Tuning a small helical binder to a transposase domain

A methionine on the target's surface offers its flexible, oily side chain to loop and helix residues of the binder alike. Around it lie a few aromatic rings, several lysines and the edge of a sheet. The target is an ISXO2-like transposase domain-containing protein from Cicadellinae, possibly just one domain of it, and the binder is a three-helix miniprotein of 67 residues.

Target sequence: MCLMCDMGLIESLRLDRDWIVEFLVEHGVFNSEINCRRCGSQLPLDKNKLMYRCHRYISIRKQKKKRCGIQLSAKVDTVFKNSHIDLVIWWRFITVFLHLRPPRTNLIMEELGVAALTISQCSKIIREVLIHSCFSNSEQVGGDSKYVEAVEAVLDKSRTEQMADTYQLALSCVEIESGKSFFVVIENPEPANLIAVFREWILPNTFVVTDSNTIYSCLDDKQFLEFTSQQAINFVKPKMMKQYNKSIERTWREVRLAVPSSTSFGSNIAGFLAEYQFKRKYERLQRLHHFFKAAGDMFKNDFKQESGSMES

Starting binder sequence: SRREMVENLRSLIRRLREIIDNPAVMEALEELSRAVDRFERGGSEDDLYRAFREFYEAQEKADEDDN

Computed backbone of the complex, before any changes:
Amino acid sequence: MCLMCDMGLIESLRLDRDWIVEFLVEHGVFNSEINCRRCGSQLPLDKNKLMYRCHRYISIRKQKKKRCGIQLSAKVDTVFKNSHIDLVIWWRFITVFLHLRPPRTNLIMEELGVAALTISQCSKIIREVLIHSCFSNSEQVGGDSKYVEAVEAVLDKSRTEQMADTYQLALSCVEIESGKSFFVVIENPEPANLIAVFREWILPNTFVVTDSNTIYSCLDDKQFLEFTSQQAINFVKPKMMKQYNKSIERTWREVRLAVPSSTSFGSNIAGFLAEYQFKRKYERLQRLHHFFKAAGDMFKNDFKQESGSMES
Amino acid sequence: SRREMVENLRSLIRRLREIIDNPAVMEALEELSRAVDRFERGGSEDDLYRAFREFYEAQEKADEDDN
């Protein structure tokens, strides 16, 4: 159990920089050490400066030893890359983002002194981490007598007809009671692609509860009947089910409030759906843990020395 | 095959009967069940596809009526 991770909003906002750095190292956002790309030495993290520095002496032109001199910011290849925002301000921003539901932009601007454009850019990065988390933690859902809520977002609403060629469908499925879930983005959701996703992620004999027909609207009558009968999946609207599961109705109200229509923010719709699923899956006190674990995993490969360092 | 499709659809219909609580939607489900019976006796696939679509459209219509 991570003792650093069971924190409420107020407690999290009051953490000092040193604690935040330790948290980020513990969760894999900052590496405690790396290998120098010039000389191969292990370089420990300077936690005060958030840098890796090589002090090794190397031979140059066979005459004199000289310090390697490589310096690298620990923020490179992290969620904090290319950011001029103070680490503590970033931490508070993420904390507020994960604890509060939209709308929260004005609160962040007023309390953290961050401009609206910066909030938009940082929110995009946060949502990329949320999408990665939801996708990476995907698992099969459903089965006999199980109910799976399915929520989709269409990413194709453009001002031009040409955006139909870049049509995407973000699909979030959460098994009711267990909380098992998957999240996928389907490029160009043709019938075969949609069916393949359902066969991979949803077990037979599942009731798929959805408030929209968009998920299966690309299937003609024959395709739809054959798919549902062969996979043994039933699509049901929440209102048509017997009235002894009120939590399903509350869930759909919350989804409609949390995920804007596909025409609202263009390509950010998948991120809004991922934020909904992430917050549905993780209790408020666990969100910082799961977020930064995902952030560390998402950026981990950027520190590997790619060409000359392939697993030898 | 025809026999396999009939068996699968009857299983789906049985399970849906257990959870559907709307009278108009239940009536559409029973019409689907009758279409499966006709299909088993040599009826056309088009009749079956139409009844299947109408069941799902009944859910949309009932949802709109409650709004």

All structures and binding effects described here come from computation, and none was measured. Residues numbered up to 67 belong to the binder, and all higher numbers belong to the target, including that methionine, Met240. At the start, the binder's first helix lies across the target's Phe207, Ser229 and Asn234, while its third runs from Leu225 to Lys237 and Lys239. Each round makes a few changes to the template, the best design so far, and is compared with it.

What happens in round 1, with Ile19→Arg in the first helix and Tyr49→Arg in the third?

Result: The design scores far below the template, which is kept. Ile19 had rested against the target's Phe207 and Val236, and Tyr49 against Lys222 and Leu225. Putting charges on both greasy contacts may be too much, but the binder cannot be placed reliably, so there are no new contacts to test that idea.

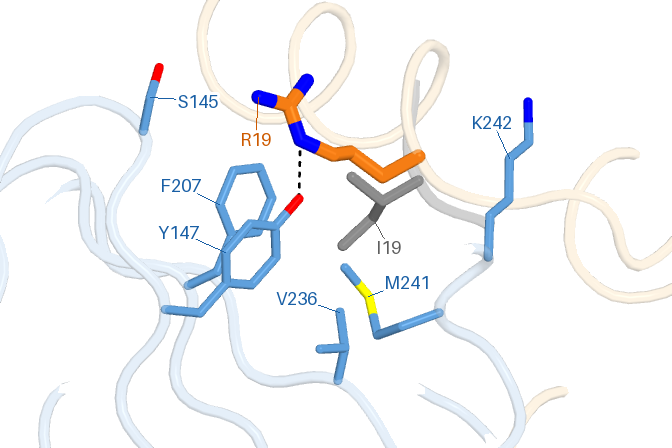
Ile19→Arg near the target's Phe207, Val236 and Lys242, with the old side chain in gray, the new one in orange and target residues in blue. Here and below, any dashes link polar atoms that lie close in one sampled model; the text counts only contacts that most of the models share.

Round 2 combines Glu4→Arg, Leu12→Phe and Ile19→Arg, all in the first helix. How does it fare?

Result: Predicted affinity decreases, and the template stays. Position 4 makes no lasting contact either way. Phe12 keeps Asn234 but trades Ser229 and Ala232 for Thr228. Arg19 gives up Val236, reaches Met241 and hydrogen-bonds to Tyr147. Meanwhile, the binder's Met5 and Leu48 both leave Leu225, and that lost hydrophobic contact may outweigh the gains.

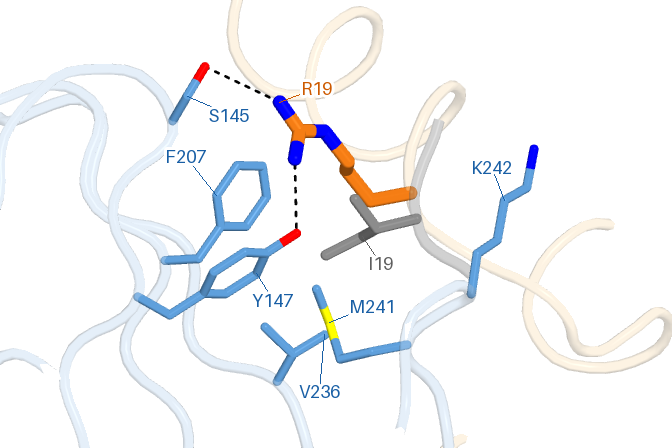
Ile19→Arg beside the target's Tyr147, Phe207, Met241 and Lys242.

What do Leu16→Phe in the first helix and Phe52→Tyr and Tyr56→Met in the third do in round 3?

Result: The modelled interaction gets much weaker, so none is kept. Phe16 adds Val236 to its contact with Asn234, but Tyr52 loses Thr228, and Met56 meets Tyr216 where the tyrosine had met Phe224 and Phe235. The binder's Asp63 also loses its salt bridge to Lys237. Removing a broad ring from between two target phenylalanines is a plausible cost, though its share cannot be separated out.

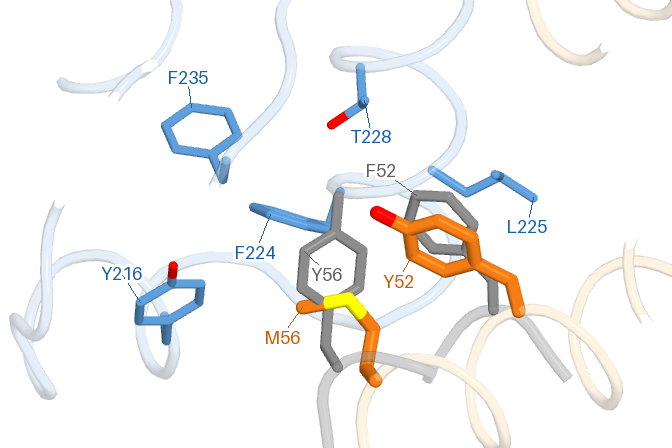
Phe52→Tyr and Tyr56→Met with the target's Tyr216, Phe224, Leu225 and Phe235.

In round 4, how do Arg15→Tyr in the first helix and Asp63→Glu in the third compare with the template?

Result: Predicted affinity decreases sharply, and both are dropped. Tyr15 still touches Phe207 but lacks the arginine's hydrogen bond to the backbone of Asn205. Asp63 had paired with both Lys237 and Lys239, whereas Glu63 holds only Lys237. The charge is the same, so the extra carbon may put it in a less useful place.

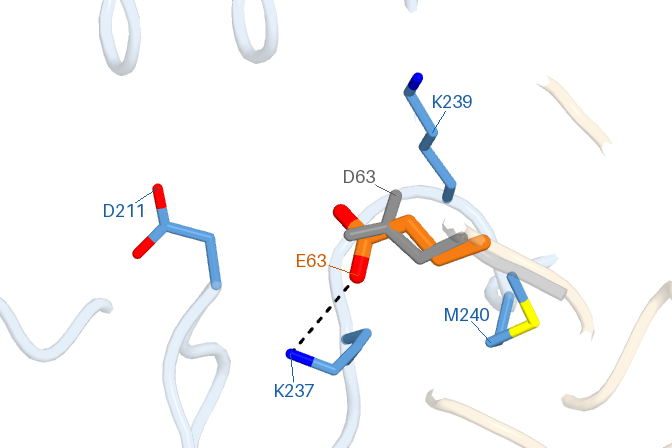
Asp63→Glu near the target's Asp211, Lys237 and Lys239.

Round 5 makes Leu48→Trp, Tyr49→Arg and Phe52→Val, close together on the third helix. What follows?

Result: This version scores far below the template and is set aside. All three original side chains touched the target's Leu225. Adding bulk, adding charge and removing a ring at once could spoil that fit, but the prediction settles on no dependable arrangement, so this remains a guess.

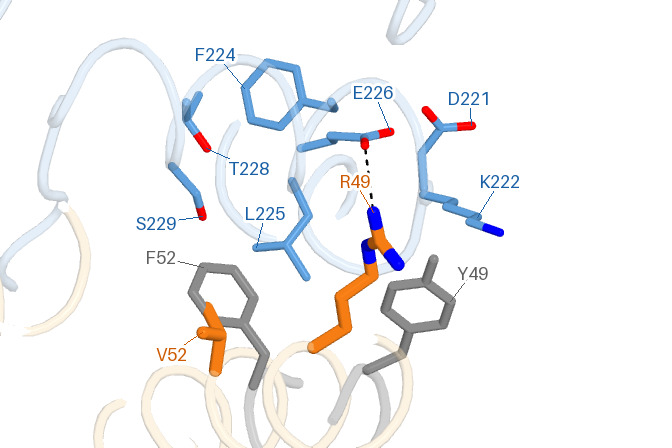
Tyr49→Arg and Phe52→Val around the target's Lys222, Phe224 and Leu225.

What about Asp63→Gly and Asn67→Asp, near and at the binder's C-terminus, in round 6?

Result: The modelled interaction gets weaker, leaving the template as it was. Gly63 has no side chain to pair with Lys237 and Lys239, and Asp67 does not keep the asparagine's hydrogen bond to Lys239. Removing Asp63 does take a negative charge away from the target's Asp211, but the lysine contacts appear to be worth more.

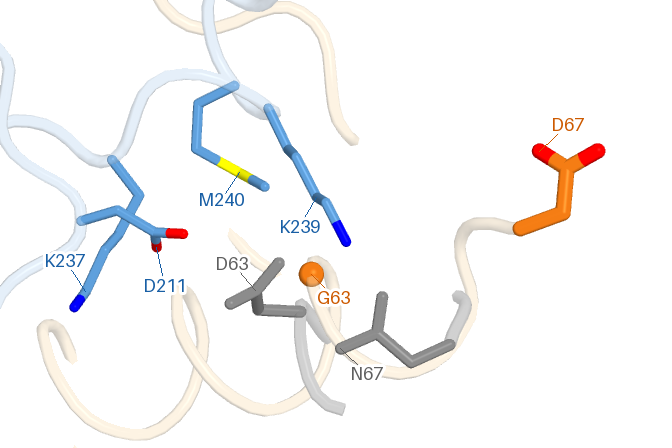
Asp63→Gly and Asn67→Asp beside the target's Asp211, Lys237 and Lys239.

Round 7 pairs Leu12→Phe in the first helix with Glu57→Arg in the third. Which way does it go?

Result: Predicted affinity increases, and both changes enter the template. Phe12 spreads over Asn205, Thr206, Phe207 and Ile233 as well as the leucine's partners Ala232 and Asn234. Glu57 had no regular partner, but Arg57 forms a salt bridge with Asp220. The binder also shifts, with Met5 and Leu9 leaving Leu225 and Tyr49 reaching Glu226. Phe12 sat differently in round 2, so its value seems to depend on the accompanying changes.

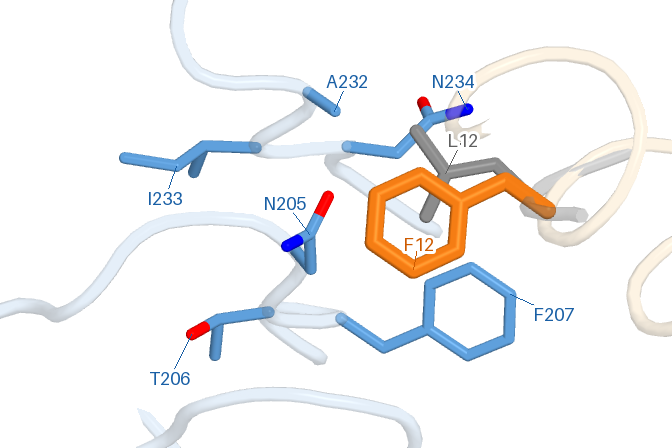
Leu12→Phe near the target's Asn205, Phe207 and Asn234, with the old binder laid onto the new pose.

How does this template respond in round 8 to Arg15→Phe and Ile19→Arg in the first helix and Glu60→Arg in the third?

Result: The modelled interaction gets stronger, and all three are carried forward. Phe15 adds Tyr147 to its contact with Phe207, placing a ring among rings. Arg19 leaves those aromatics but keeps Met241 and the backbone hydrogen bond to Lys242. Arg60 gives up Lys237, forms a salt bridge with Asp220 and hydrogen-bonds to the backbone of Tyr216. Elsewhere, Ser11 bonds to Ser145 and Leu16 reaches Val236 and Met241, while Phe12 loses part of its footprint. Arg19 may suit this setting better than earlier ones because Phe15 covers the aromatic patch.

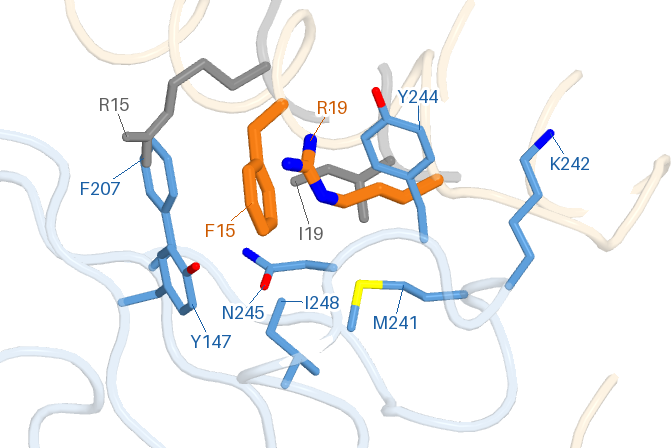
Ile19→Arg and Arg15→Phe with the target's Tyr147, Phe207, Met241 and Lys242.

What comes of Met5→Arg and Asn67→Ser, at opposite ends of the binder, in round 9?

Result: The design scores about level with the template, which is retained. Arg5 stays against Gln230 and adds hydrogen bonding to Ser229, while position 67 only grazes Lys239 in either form. Any gain may be offset by the loss of the Ser11 bond to Ser145, the Phe15 contact with Phe207 and the Val25 contact with Met240.

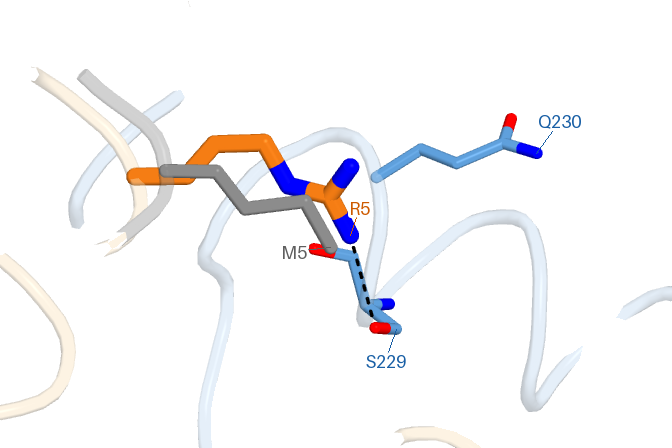
Met5→Arg next to the target's Ser229 and Gln230.

Round 10 makes Arg19→Ile and Ile20→Phe, where the first helix runs into a loop. What is the effect?

Result: A large decrease in predicted affinity rules the pair out. Ile19 touches Met240, Met241 and Tyr244 but lacks the backbone hydrogen bond to Lys242, and Phe20 simply takes over the contact with Met240. Ser11 and Leu16 also lose Ser145 and Val236, respectively. Isoleucine made that backbone bond in earlier templates, so the loss probably reflects how the helix now sits.

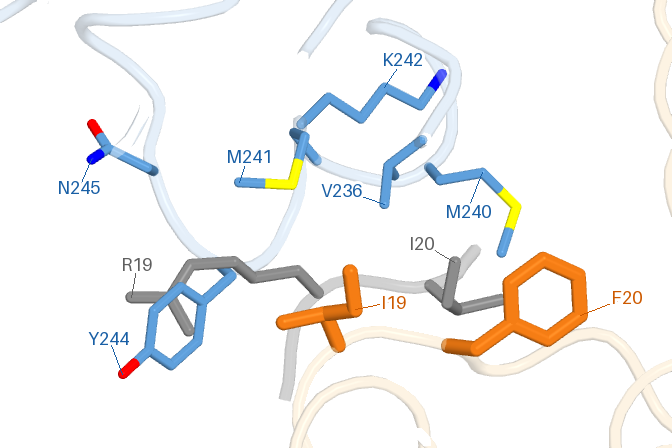
Arg19→Ile and Ile20→Phe near the target's Met240, Met241, Lys242 and Tyr244.

And in round 11, what of Phe15→Tyr in the first helix with Gln59→Ser in the third?

Result: The modelled interaction gets far weaker, and neither is adopted. Tyr15 leaves Tyr147 and Phe207 for Met241. Gln59 had hydrogen-bonded to Tyr216 and to the backbone of Phe235 and Lys237, whereas Ser59 only brushes Lys237 and Met240. Serine is probably too short to span that network, though the displaced ring may also contribute.

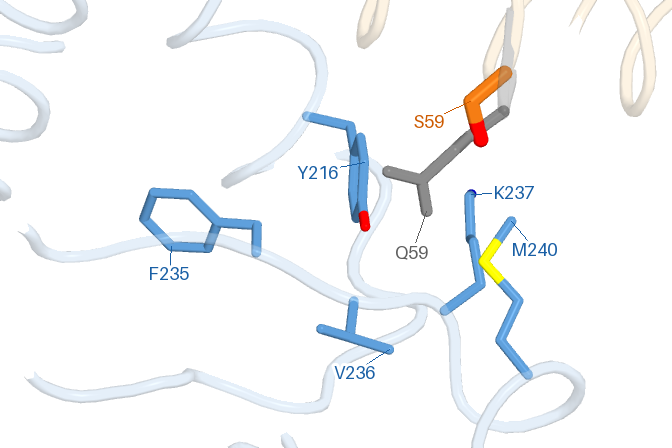
Gln59→Ser among the target's Tyr216, Phe235, Lys237 and Met240.

How do Asn8→Gly in the first helix and Asp21→Lys in the following loop perform in round 12?

Result: Predicted affinity is essentially unchanged, and the template stands. Gly8 gives up a hydrogen bond to Asn205. Lys21 keeps the backbone bond to Met240 and the contact with Lys242, and adds Met241. A bond between backbones needs no particular side chain, which may explain why reversing the charge is tolerated here.

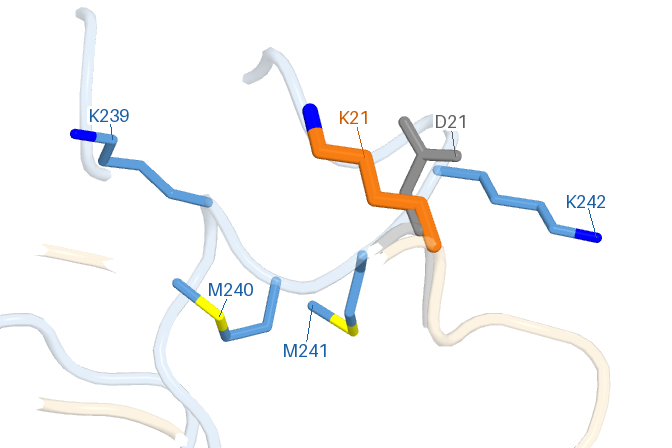
Asp21→Lys alongside the target's Met240, Met241 and Lys242.

Round 13 combines Arg19→Ile in the first helix with Asp63→Gln in the third. Where does it land?

Result: It scores below the template and is not kept. Ile19 makes only faint contact and again lacks the backbone bond to Lys242, while neighbouring Asp21 loses its own to Met240. Gln63 still lies against Lys237, but a neutral amide cannot form the aspartate's salt bridges. Either loss could account for the decline.

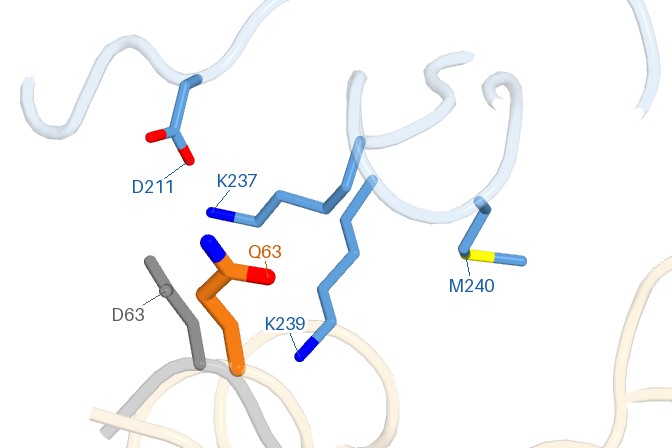
Asp63→Gln near the target's Asp211, Lys237 and Lys239.

What happens in round 14, with Val6→Ser in the first helix, Asn22→Asp in the loop and Phe52→Leu in the third helix?

Result: The modelled interaction holds about steady, so the template remains. Position 6 stays clear of the target, and position 22 only skims Met240 before and after. Phe52 had rested on Ser229 and Asn234, which Leu52 touches lightly, along with Leu225. In this pose, a smaller hydrophobic side chain seems to be enough.

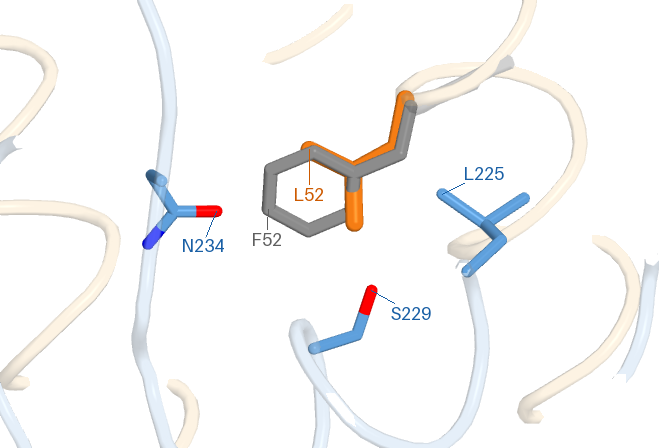
Phe52→Leu facing the target's Leu225, Ser229 and Asn234.

Round 15 makes Val25→Met in the second helix and Tyr49→Gln in the third. How does that turn out?

Result: Predicted affinity decreases greatly, and both are discarded. Met25 touches Met240 just as valine did. Tyr49 had lain over Glu226 and Ser229 and hydrogen-bonded to Gln230, but Gln49 meets only Leu225. Farther away, Leu16 and Arg19 lose Met241, and the backbone bond to Lys242 disappears. The tyrosine may help position the whole binder, although the methionine could also be responsible.

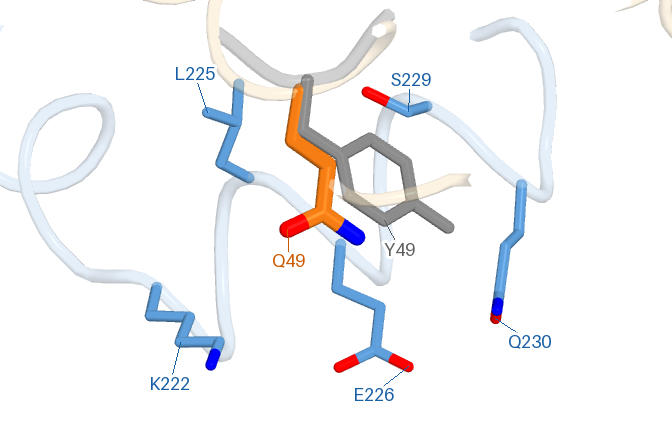
Tyr49→Gln near the target's Leu225, Glu226, Ser229 and Gln230.

The best design overall is the template from round 8, carrying Leu12→Phe, Arg15→Phe, Ile19→Arg, Glu57→Arg and Glu60→Arg. It scores far above the starting design, and its interface is predicted with confidence.

Final binder sequence: SRREMVENLRSFIRFLRERIDNPAVMEALEELSRAVDRFERGGSEDDLYRAFREFYRAQRKADEDDN

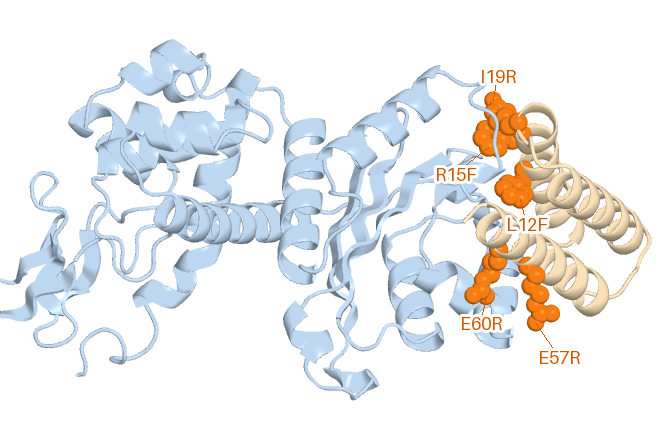
The whole final complex, with the target in pale blue, the binder in pale orange and side chains that differ from the start as orange spheres.

What does this target want from a binder? Since changes always came in groups, the lessons for single positions are inferences. Along the first helix, the predictions favor phenylalanines at 12 and 15 to cover the target's Phe207, Asn234 and Tyr147, with Leu16 against Val236 and Met241. With those rings in place, they favor arginine at 19, and a backbone at 19 and 21 that can hydrogen-bond to Lys242 and Met240.

Along the third helix, they favor tyrosine at 49 reaching Gln230, tyrosine at 56 beside Tyr216 and Phe235, and glutamine at 59 bonding to the target's backbone. Charges are best matched locally, with arginines at 57 and 60 for Asp220 and aspartate at 63 for Lys237 and Lys239. Positions 5, 6, 8, 21, 22 and 67 appear more forgiving, and 52 accepts leucine in the final pose. The predictions argue against tyrosine at 15, a return to isoleucine at 19, shortening Gln59, and replacing Tyr49, Tyr56 or Asp63 with the alternatives tried.